# Tuning a minibinder against a LytTR family protein

The surface in question is a patchwork of strands, loops and a stretch of helix, offering hydrophobic side chains, charged groups and backbone atoms available for hydrogen bonds. It belongs to a LytTR family transcriptional regulator DNA-binding domain-containing protein from Paenibacillus polymyxa, and an 82-residue minibinder covers it with strands and loops of its own.

Target sequence: MIEDDHEIFGTEVVEIGELARVGFFKVSDIFFVDIFKPKKNYEVPRFHTKQGIFTVTLTLSDVKEGLPSLTALDGGRLINLKNVDFIEETPYGPIVHFLDTDYTTQMAQRKLKYFRHLVKKEPKIRRNFKEI

Starting binder: DEEAEIKLRKLKDPDGNVTLYRASAKLDDGTPLAVGAVLDANGRLYLNLFIRRGKKVFRNISIRISADPDPEFTVRVEIPLQ

Co-folded model of the target and the binder:
């Protein structure tokens, strides 16, 4: 079985007052994984996916080692490069944009050198005041 | 197929909406195994399994158990291999 077809069971991250449920997503559905730490003694990986946002009760280190298709951006973030659209440079650091979603995640500036081929080139367009 | 006996311990979920578990275990042959699990309302336990066996392997399974297990309980599972 190809890793992209593997399913992961997770707990849906929902709004306060809504009931969470068990769901699944494929590795290919993953945009990025970060750390969800709502309390000092509760820290779990949070998967941002085409199927929604889920937590999994493994460690981020377990996920990094168990899902080699994901690429580490820093100590707290993994991305699925197959779903990256482009990287945007901003004064506040690089931002990773993903295909077919508004999801984004930050990355460390020092890591940008490994992903230069994904950096969006800024077009030569003067910023103009527009009125309708 | 590989087999394991897994002692699951309930995590303190901050929201309390689902019942969550984690374990460290071993396959019968001694291979280390990390387990994250969630129990749904119907008594089905879903397990994510990280197996370190030469190459690192991620697997998942689900099994039906008691709808209201103790906060710490043991299951025996067969883990499918590719």
């Amino acid at each position: 079985m190809i890793e992209d077809d593997h399913e992961i069971f997770g707990t849906e991250v929902v709004e306060i007052g809504e009931l969470a449920r068990v769901g699944f997503f494929k590795v290919s559905d993953i945009f990025f994984v970060d750390i969800f730490k709502p309390k000092k003694n509760y820290e779990v990986p949070r998967f941002h996916t085409k199927q929604g946002i889920f937590t999994v009760t493994l460690t981020l280190s377990d996920v990094k080692e168990g899902l080699p298709s994901l690429t580490a951006l820093d100590g707290g973030r993994l991305i699925n490069l197959k779903n990256v659209d482009f990287i945007e440079e901003t004064p506040y650091g690089p931002i990773v944009h993903f295909l077919d979603t508004d999801y984004t995640t930050q990355m460390a500036q020092r890591k940008l050198k490994y992903f230069r081929h994904l950096v969006k080139k800024e077009p030569k367009i003067r910023r103009n005041f527009k009125e309708i | 197929d590989e087999e394991a006996e897994i002692k699951l311990r309930k995590l303190k979920d901050p929201d309390g909406n689902v019942t969550l578990y984690r374990a460290s275990a071993k396959l019968d042959d001694g291979t280390p195994l990390a387990v994250g699990a969630v129990l749904d309302a119907n008594g089905r336990l879903y397990l994510n399994l990280f197996i370190r066996r030469g190459k690192k392997v991620f697997r998942n399974i689900s099994i039906r158990i008691s709808a209201d297990p103790d906060p710490e309980f043991t299951v025996r599972v067969e883990i499918p291999l590719q």

All structures and outcomes here are computed predictions, plausible but untested by experiment. Each round mutates the baseline, meaning the best design so far, and is judged against it.

## Round 1: V35F

Hypothetically, would V35F make the binder worse or better at binding the target?

Prediction: Worse, so the starting design remains the baseline.

V35, on the binder's third strand, only grazes target T57 and L58, and phenylalanine does no more. The contacts do not explain the loss, though valine's branched side chain may simply suit this strand better.

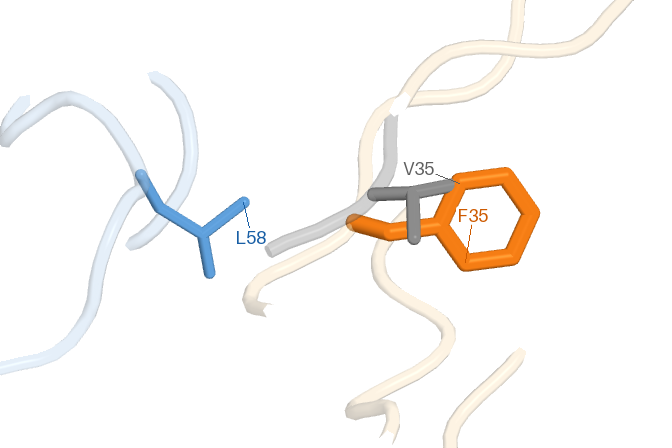
V35F beside target L58, with the old side chain in gray, the new one in orange and the target in blue. Throughout, dashed lines are the polar contacts of just the one model drawn; the description keeps to bonds found in a majority of the models.

## Round 2: F50K

Does F50K impair predicted binding?

Prediction: No, it improves binding greatly, and F50K joins the baseline.

On the fourth strand, the binder's F50 rests against D62 and G66 of the target's helix. Lysine keeps the contact with D62 and forms salt bridges to both D62 and E65. A flexible, positive side chain probably suits this acidic patch much better than an oily ring. Nearby, binder N48 also settles against target V56 and L58.

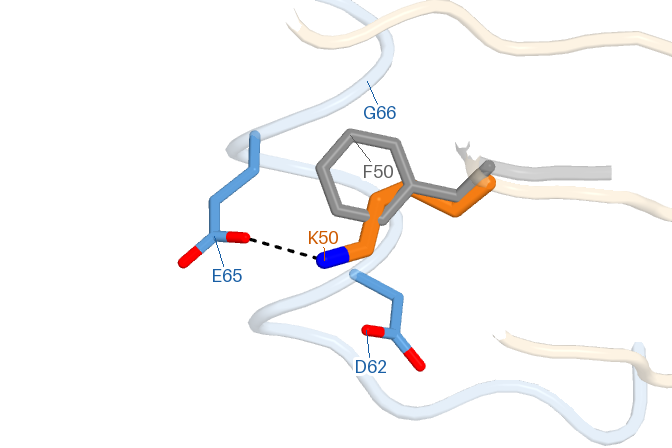
F50K with target D62, E65 and G66.

## Round 3: V18F

Is V18F expected to hurt or help binding?

Prediction: It hurts badly, and valine stays.

The binder's loop residue V18 lightly brushes target T11 and A20. Phenylalanine packs against both, and binder V38 also reaches T11. However, binder N17 loses its contact with A20, while target T57 loses its packing with binder L11 and its backbone hydrogen bond with binder Y21. The ring may make room for itself at its neighbors' expense.

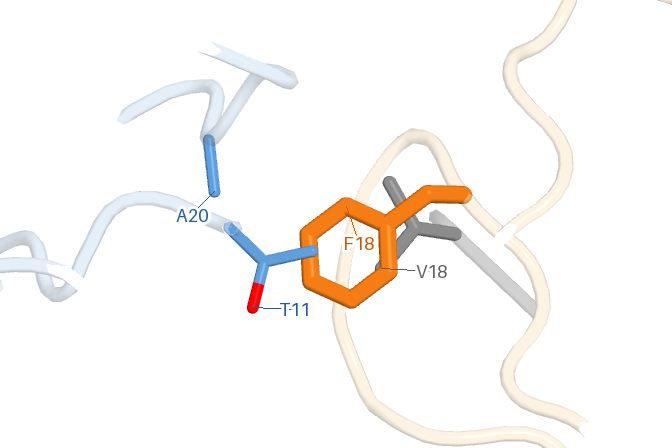
V18F with target T11 and A20.

## Round 4: N60S

Would N60S make modelled binding worse or better?

Prediction: Neither, so the baseline is unchanged.

At this fifth-strand position, asparagine and serine both hydrogen-bond to the backbone of target E7 and lie against F9, so the smaller polar residue seems able to do the same job. Elsewhere, binder R59 gains a salt bridge to target D4 and binder K50 packs against E65, while binder N48 slips off target V56 and L58.

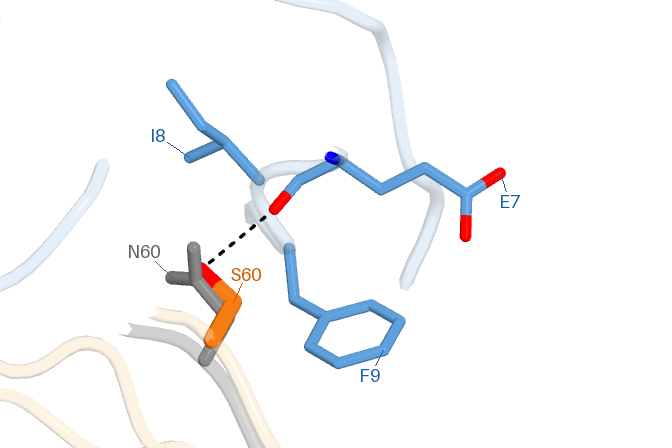
N60S with target E7, I8 and F9.

## Round 5: D40F

Does D40F impair binding in the model?

Prediction: Yes, severely, and it is dropped.

D40, on the binder's third strand, makes only glancing contact with target V22. The variant cannot be placed on the target with confidence, so the ring's contacts are unknown. The aspartate might support the binder's local structure, but that is conjecture.

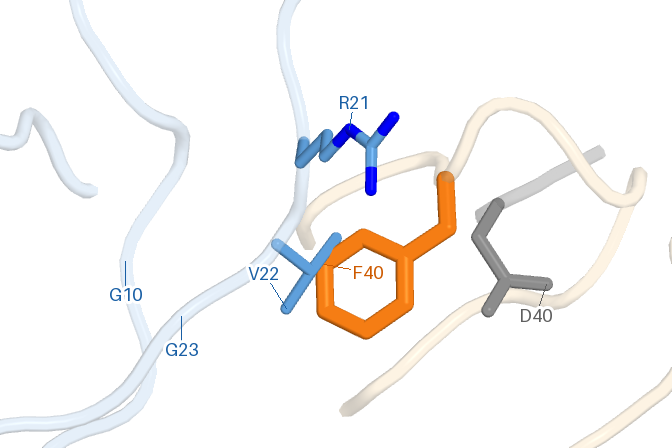
D40F laid onto the earlier design's pose, with target G10, R21, V22 and G23.

## Round 6: Y46L

Does Y46L hurt or help predicted binding?

Prediction: It hurts, so tyrosine stays.

The binder's Y46, on the fourth strand, lies against the hydrophobic target pair F9 and V22. Leucine touches the same pair, and binder V18 gains contact with target T11. The partners alone do not explain the decline, but a broad aromatic ring may cover this patch better than leucine can.

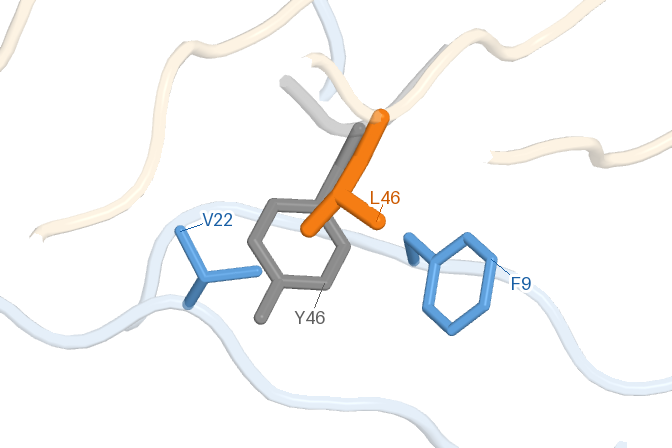
Y46L with target F9 and V22.

## Round 7: A34R and N48S

Hypothetically, would A34R and N48S together make binding worse or better?

Prediction: Far worse, and the pair is discarded.

On the binder's third strand, A34 scarcely reaches target L58 and D62, whereas arginine forms a salt bridge with D62. On the fourth, serine gives up N48's hydrogen bond to the backbone of target F9 and its packing against V56 and L58. Binder N17 also loses contact with target A20. Serine may be too short for its post, though this round alone cannot separate the mutations.

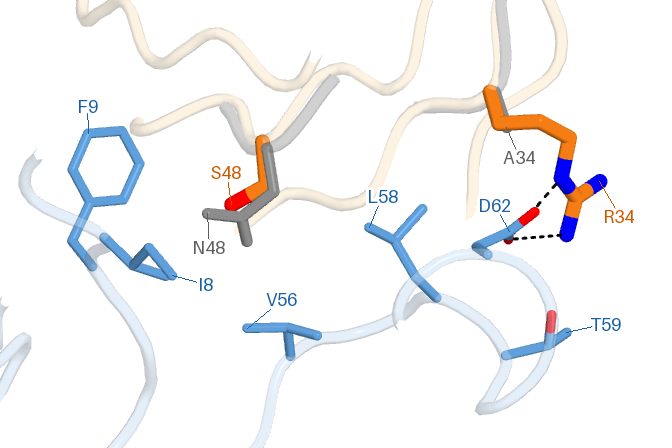
N48S and A34R with target F9, V56, L58 and D62.

## Round 8: V35L

Is V35L expected to impair binding?

Prediction: Yes, by a wide margin, so V35 remains.

Like valine, leucine on this binder strand only skims target T57 and L58. Binder N48 loses its packing against target V56 and L58, but that also happens harmlessly in round 4. The contacts therefore say little; as with phenylalanine, a larger residue may fit the strand less well.

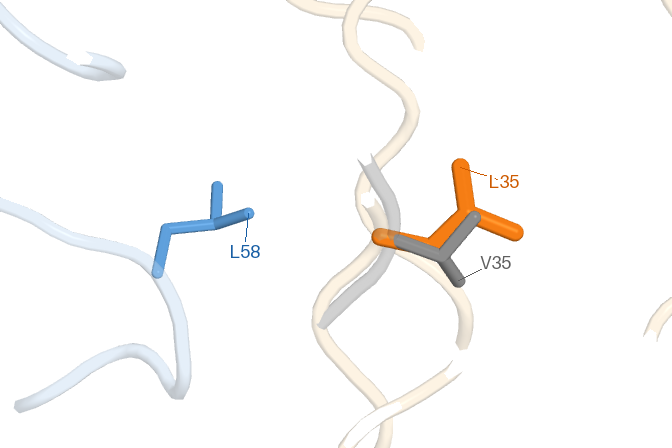
V35L beside target L58.

## Round 9: N48Y and N60F

Do N48Y and N60F hurt or help modelled binding?

Prediction: They hurt greatly, and neither is kept.

The two binder asparagines, on adjacent strands, hydrogen-bond to the target backbone at F9 and E7. Both bonds disappear. The tyrosine instead lies against target F9, G10, V56 and L58, and the phenylalanine against I8 and F9, while binder F58 loses touch with I8. Aromatic packing seems a poor substitute for those polar bonds, although each mutation's share is unknown.

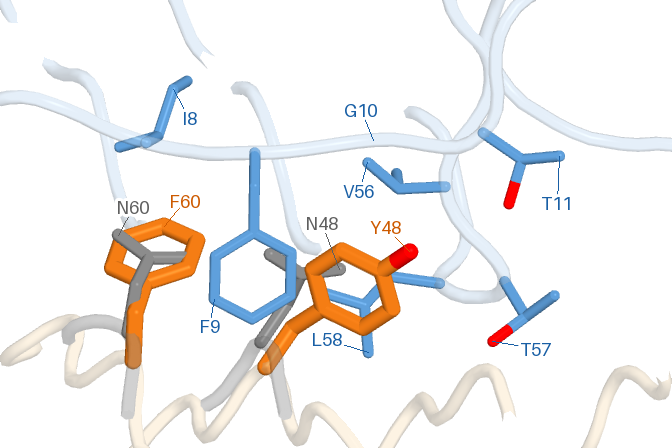
N48Y and N60F with target I8, F9, G10, V56 and L58.

## Round 10: K12D and N60S

Would K12D with N60S make predicted binding worse or better?

Prediction: Better, and both join F50K in the baseline.

The binder's loop residue K12 has no stable target contact, while aspartate just reaches target K39 and Y42. Binder S60 preserves the bond to target E7's backbone and the contact with F9, and binder N48 stops packing against target L58.

Since N60S alone is neutral in round 4, the gain points to K12D, by itself or in combination. Swapping a positive charge for a negative one near target K39 plausibly helps, though no salt bridge appears.

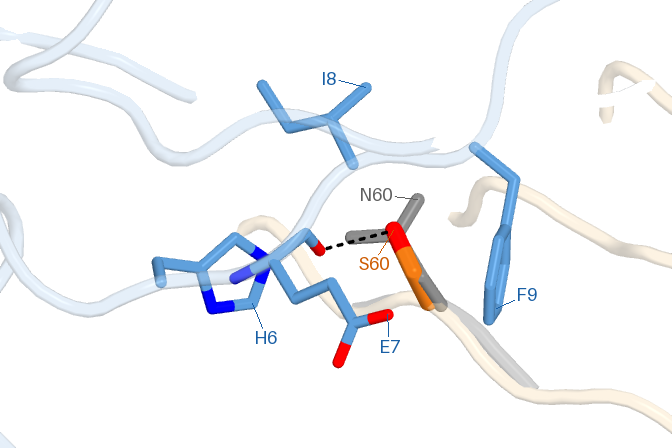
N60S with target H6, E7, I8 and F9.

## Round 11: A34R

Does A34R on its own impair computed binding?

Prediction: No, binding is about the same, and the baseline keeps alanine.

Arginine again turns a marginal third-strand contact into packing and a salt bridge with target D62. Binder K50 already pairs with that aspartate, so another partner may add little. This also suggests that N48S drives the loss in round 7, although the baselines differ.

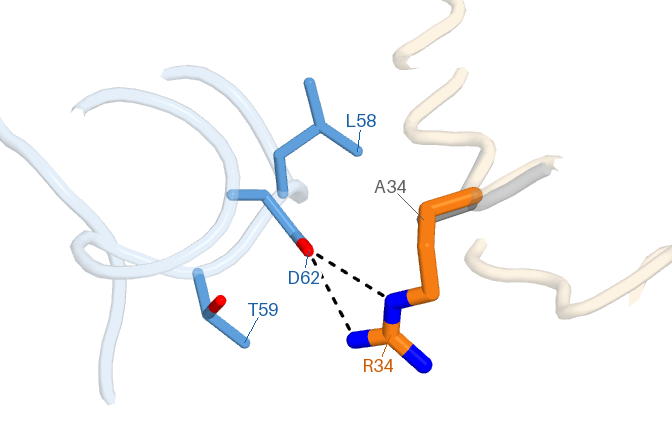
A34R with target L58, T59 and D62.

## Round 12: D13E and G16P

Are D13E and G16P expected to hurt or help binding?

Prediction: Neither, and they are not carried forward.

Both sit in a binder loop. Glutamate loses D13's faint contact with target K39, while proline reaches target L19, where glycine has no steady partner. The changes may each be minor, or they may cancel.

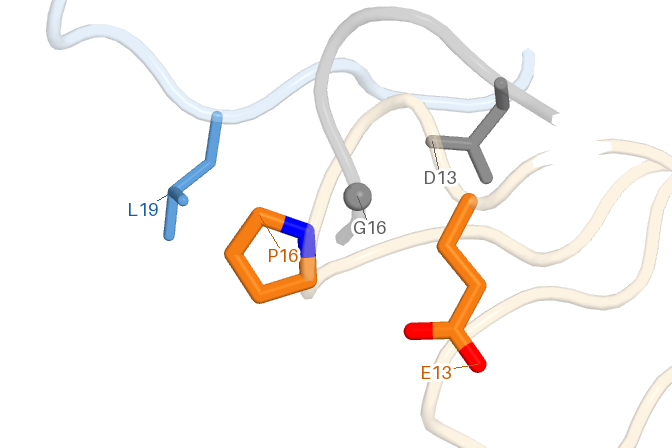
D13E and G16P with target L19.

## Round 13: N48W and Q82Y

Hypothetically, would N48W plus Q82Y make binding worse or better?

Prediction: Much worse, so the baseline stands.

Tryptophan keeps the fourth strand's hydrogen bond to target F9's backbone and spreads over F9, G10, V56, T57 and L58. Yet binder S60 loses its bond to target E7, binder L11 leaves Y42, and binder N17 trades its bond to the backbone of A20 for one to E18. The binder's terminal residue 82 has no lasting target contact in either form, so bulk at 48 is the likelier, though unproven, cause.

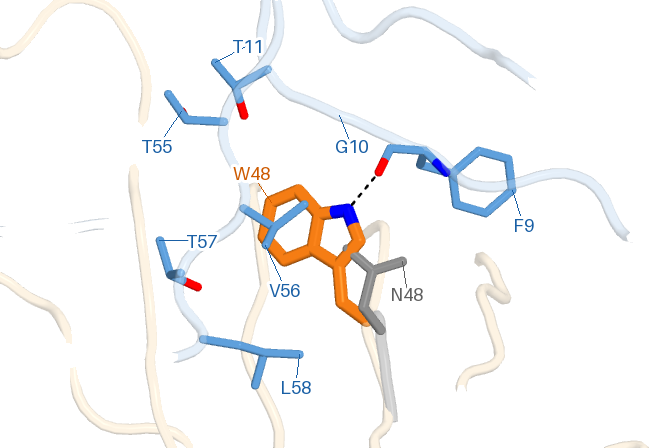
N48W with target F9, G10, V56, T57 and L58.

## Round 14: F58P

Does F58P impair predicted binding?

Prediction: Yes, drastically, and phenylalanine stays.

From the fifth strand, binder F58 nestles among target I8, L58, G66 and L67. Proline removes that ring, along with a backbone NH of the kind strands use to pair. Either loss could matter, but the variant has no reliable modelled placement, so its contacts cannot be read.

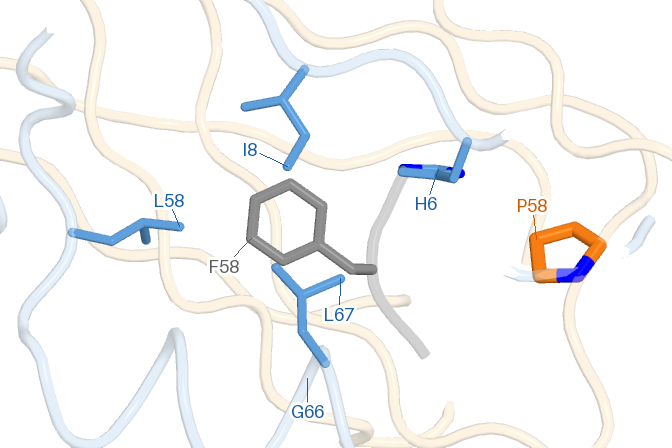
F58P laid onto the earlier design's pose, with target I8, L58, G66 and L67.

## Round 15: N17Y and Q82E

Do N17Y and Q82E hurt or help binding in the model?

Prediction: They hurt, and both are dropped.

The binder's loop residue N17 touches target L19 and hydrogen-bonds to the backbone of A20. Tyrosine lies against E18 and L19 without that bond, and binder L11 loses contact with target Y42. The binder's last residue again finds no steady partner. The missing hydrogen bond is a reasonable suspect, though the added charge cannot be ruled out.

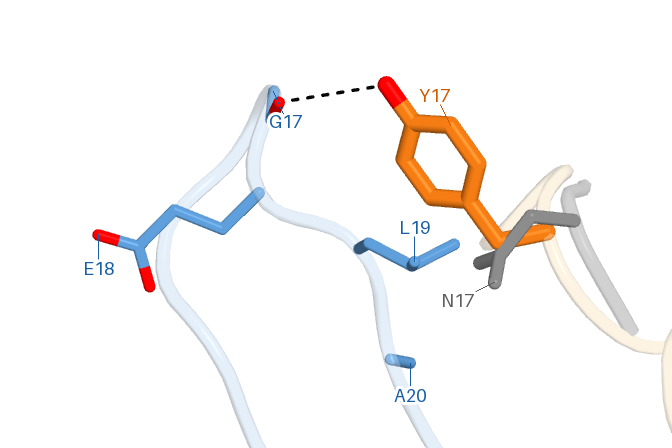
N17Y with target G17, E18, L19 and A20.

## Round 16: Y21S and V35F

Would Y21S with V35F make modelled binding worse or better?

Prediction: Far worse, so neither is adopted.

Y21, on the binder's second strand, makes a backbone hydrogen bond to target T57. Serine loses it, suggesting that the side chain helps position the backbone. Binder L11 and L20 also come away from T57, and L11 from Y42. Binder F35 only brushes target T57 and L58. V35F is already unfavorable in round 1, so Y21S cannot take all the blame.

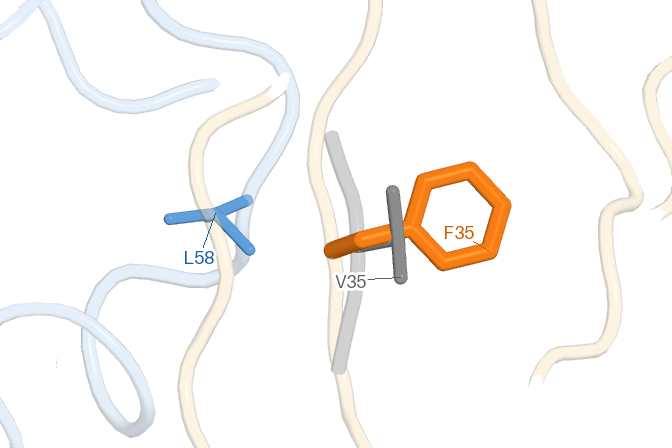
V35F beside target L58.

## Round 17: K56D

Is K56D expected to impair binding?

Prediction: No, binding is left about intact, and the baseline keeps lysine.

K56, on the binder's fifth strand, forms a salt bridge with target E65. Aspartate still touches E65 but puts two negative charges close together. The tolerance is surprising; perhaps binder K50 and R52 already satisfy that glutamate, and water screens the repulsion.

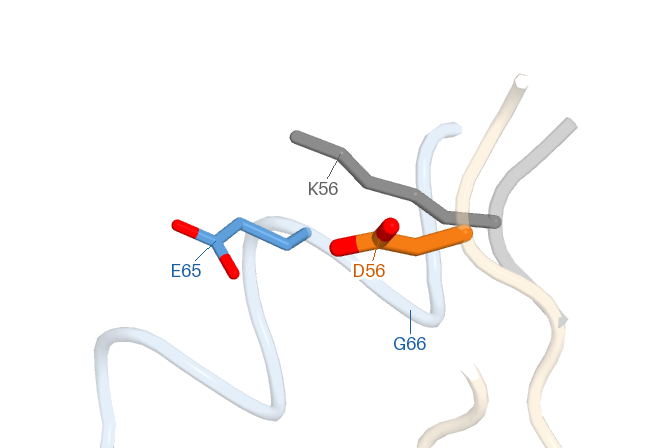
K56D with target E65 and G66.

## Round 18: A34H

Does A34H hurt or help predicted binding?

Prediction: Neither, so alanine remains.

Where the binder's alanine hardly meets target L58 and D62, histidine packs against D62 and hydrogen-bonds to it. As with arginine, an extra polar contact from this third-strand position seems to bring little, possibly because it only replaces interactions with water.

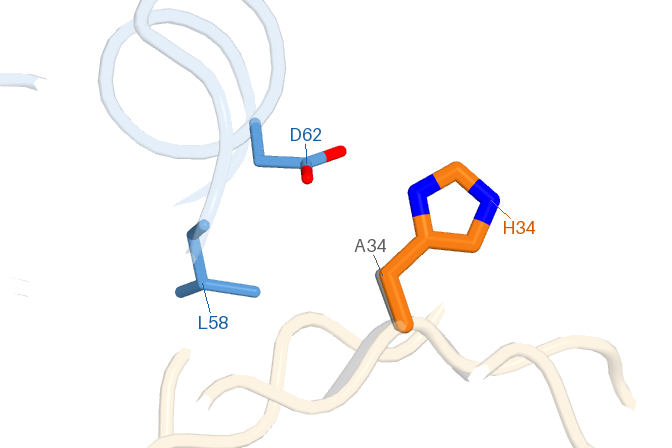
A34H with target L58 and D62.

## Round 19: V18W and G36S

Hypothetically, would V18W and G36S make binding worse or better?

Prediction: Much worse, and the baseline is retained.

Both original binder residues touch the target only lightly. In the loop, tryptophan now covers target T11, A20, R21 and V22. On the third strand, serine hydrogen-bonds to target T57 and packs against T57 and L58. Meanwhile, binder L11 loses Y42 and T57, and binder Y21 loses its backbone bond to T57. The resemblance to V18F suggests that bulk at 18 is disruptive, but G36S may contribute.

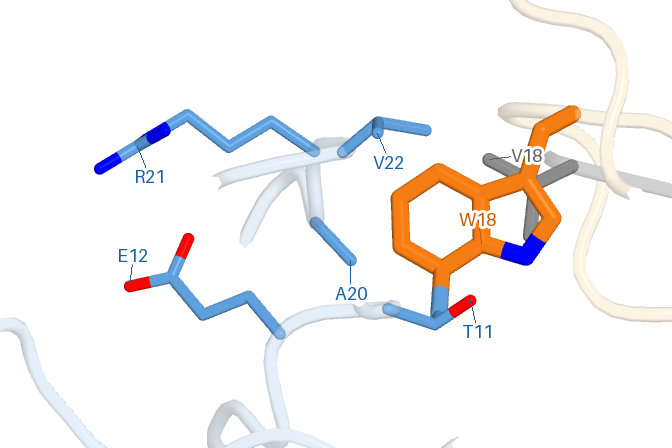
V18W with target T11, A20, R21 and V22.

## The resulting design

The best design overall comes from round 10 and carries K12D, F50K and N60S. It is predicted to bind far better than the starting design, and its interface is modelled with confidence.

Final binder: DEEAEIKLRKLDDPDGNVTLYRASAKLDDGTPLAVGAVLDANGRLYLNLKIRRGKKVFRSISIRISADPDPEFTVRVEIPLQ

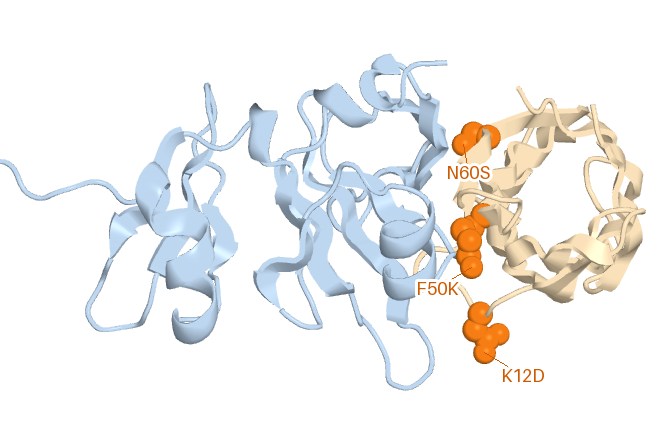
The final complex, with the target in pale blue, the binder in pale orange and the side chains that differ from the start as orange spheres.

## What this target wants from a binder

The predictions favor a positive side chain facing the target's acidic helix. Lysine at binder position 50, bridging target D62 and E65, gives the largest predicted gain. Binder R52 and K56 also pair with E65, but the charge at 56 appears dispensable, and extra partners for D62 at position 34 add little. Near target K39, aspartate seems preferable to lysine at binder position 12.

On the hydrophobic patches, the predictions favor aromatic rings: binder Y46 against target F9 and V22, and binder F58 among target I8, L58, G66 and L67. Along the target's backbone they favor compact polar residues, with binder N48 bonding to F9, serine or asparagine at 60 to E7, and probably N17 to A20. Target T57 is a hub, held by binder L11, L20, Y21, R22 and A37, and variants that loosen this grip are predicted to fare badly.

The changes to avoid, on these predictions, are large rings at binder positions 18 and 48, leucine or phenylalanine at 35, phenylalanine at 40, proline at 58, and probably serine at 48. Added packing tends to be a poor trade here when it costs an existing hydrogen bond to the target.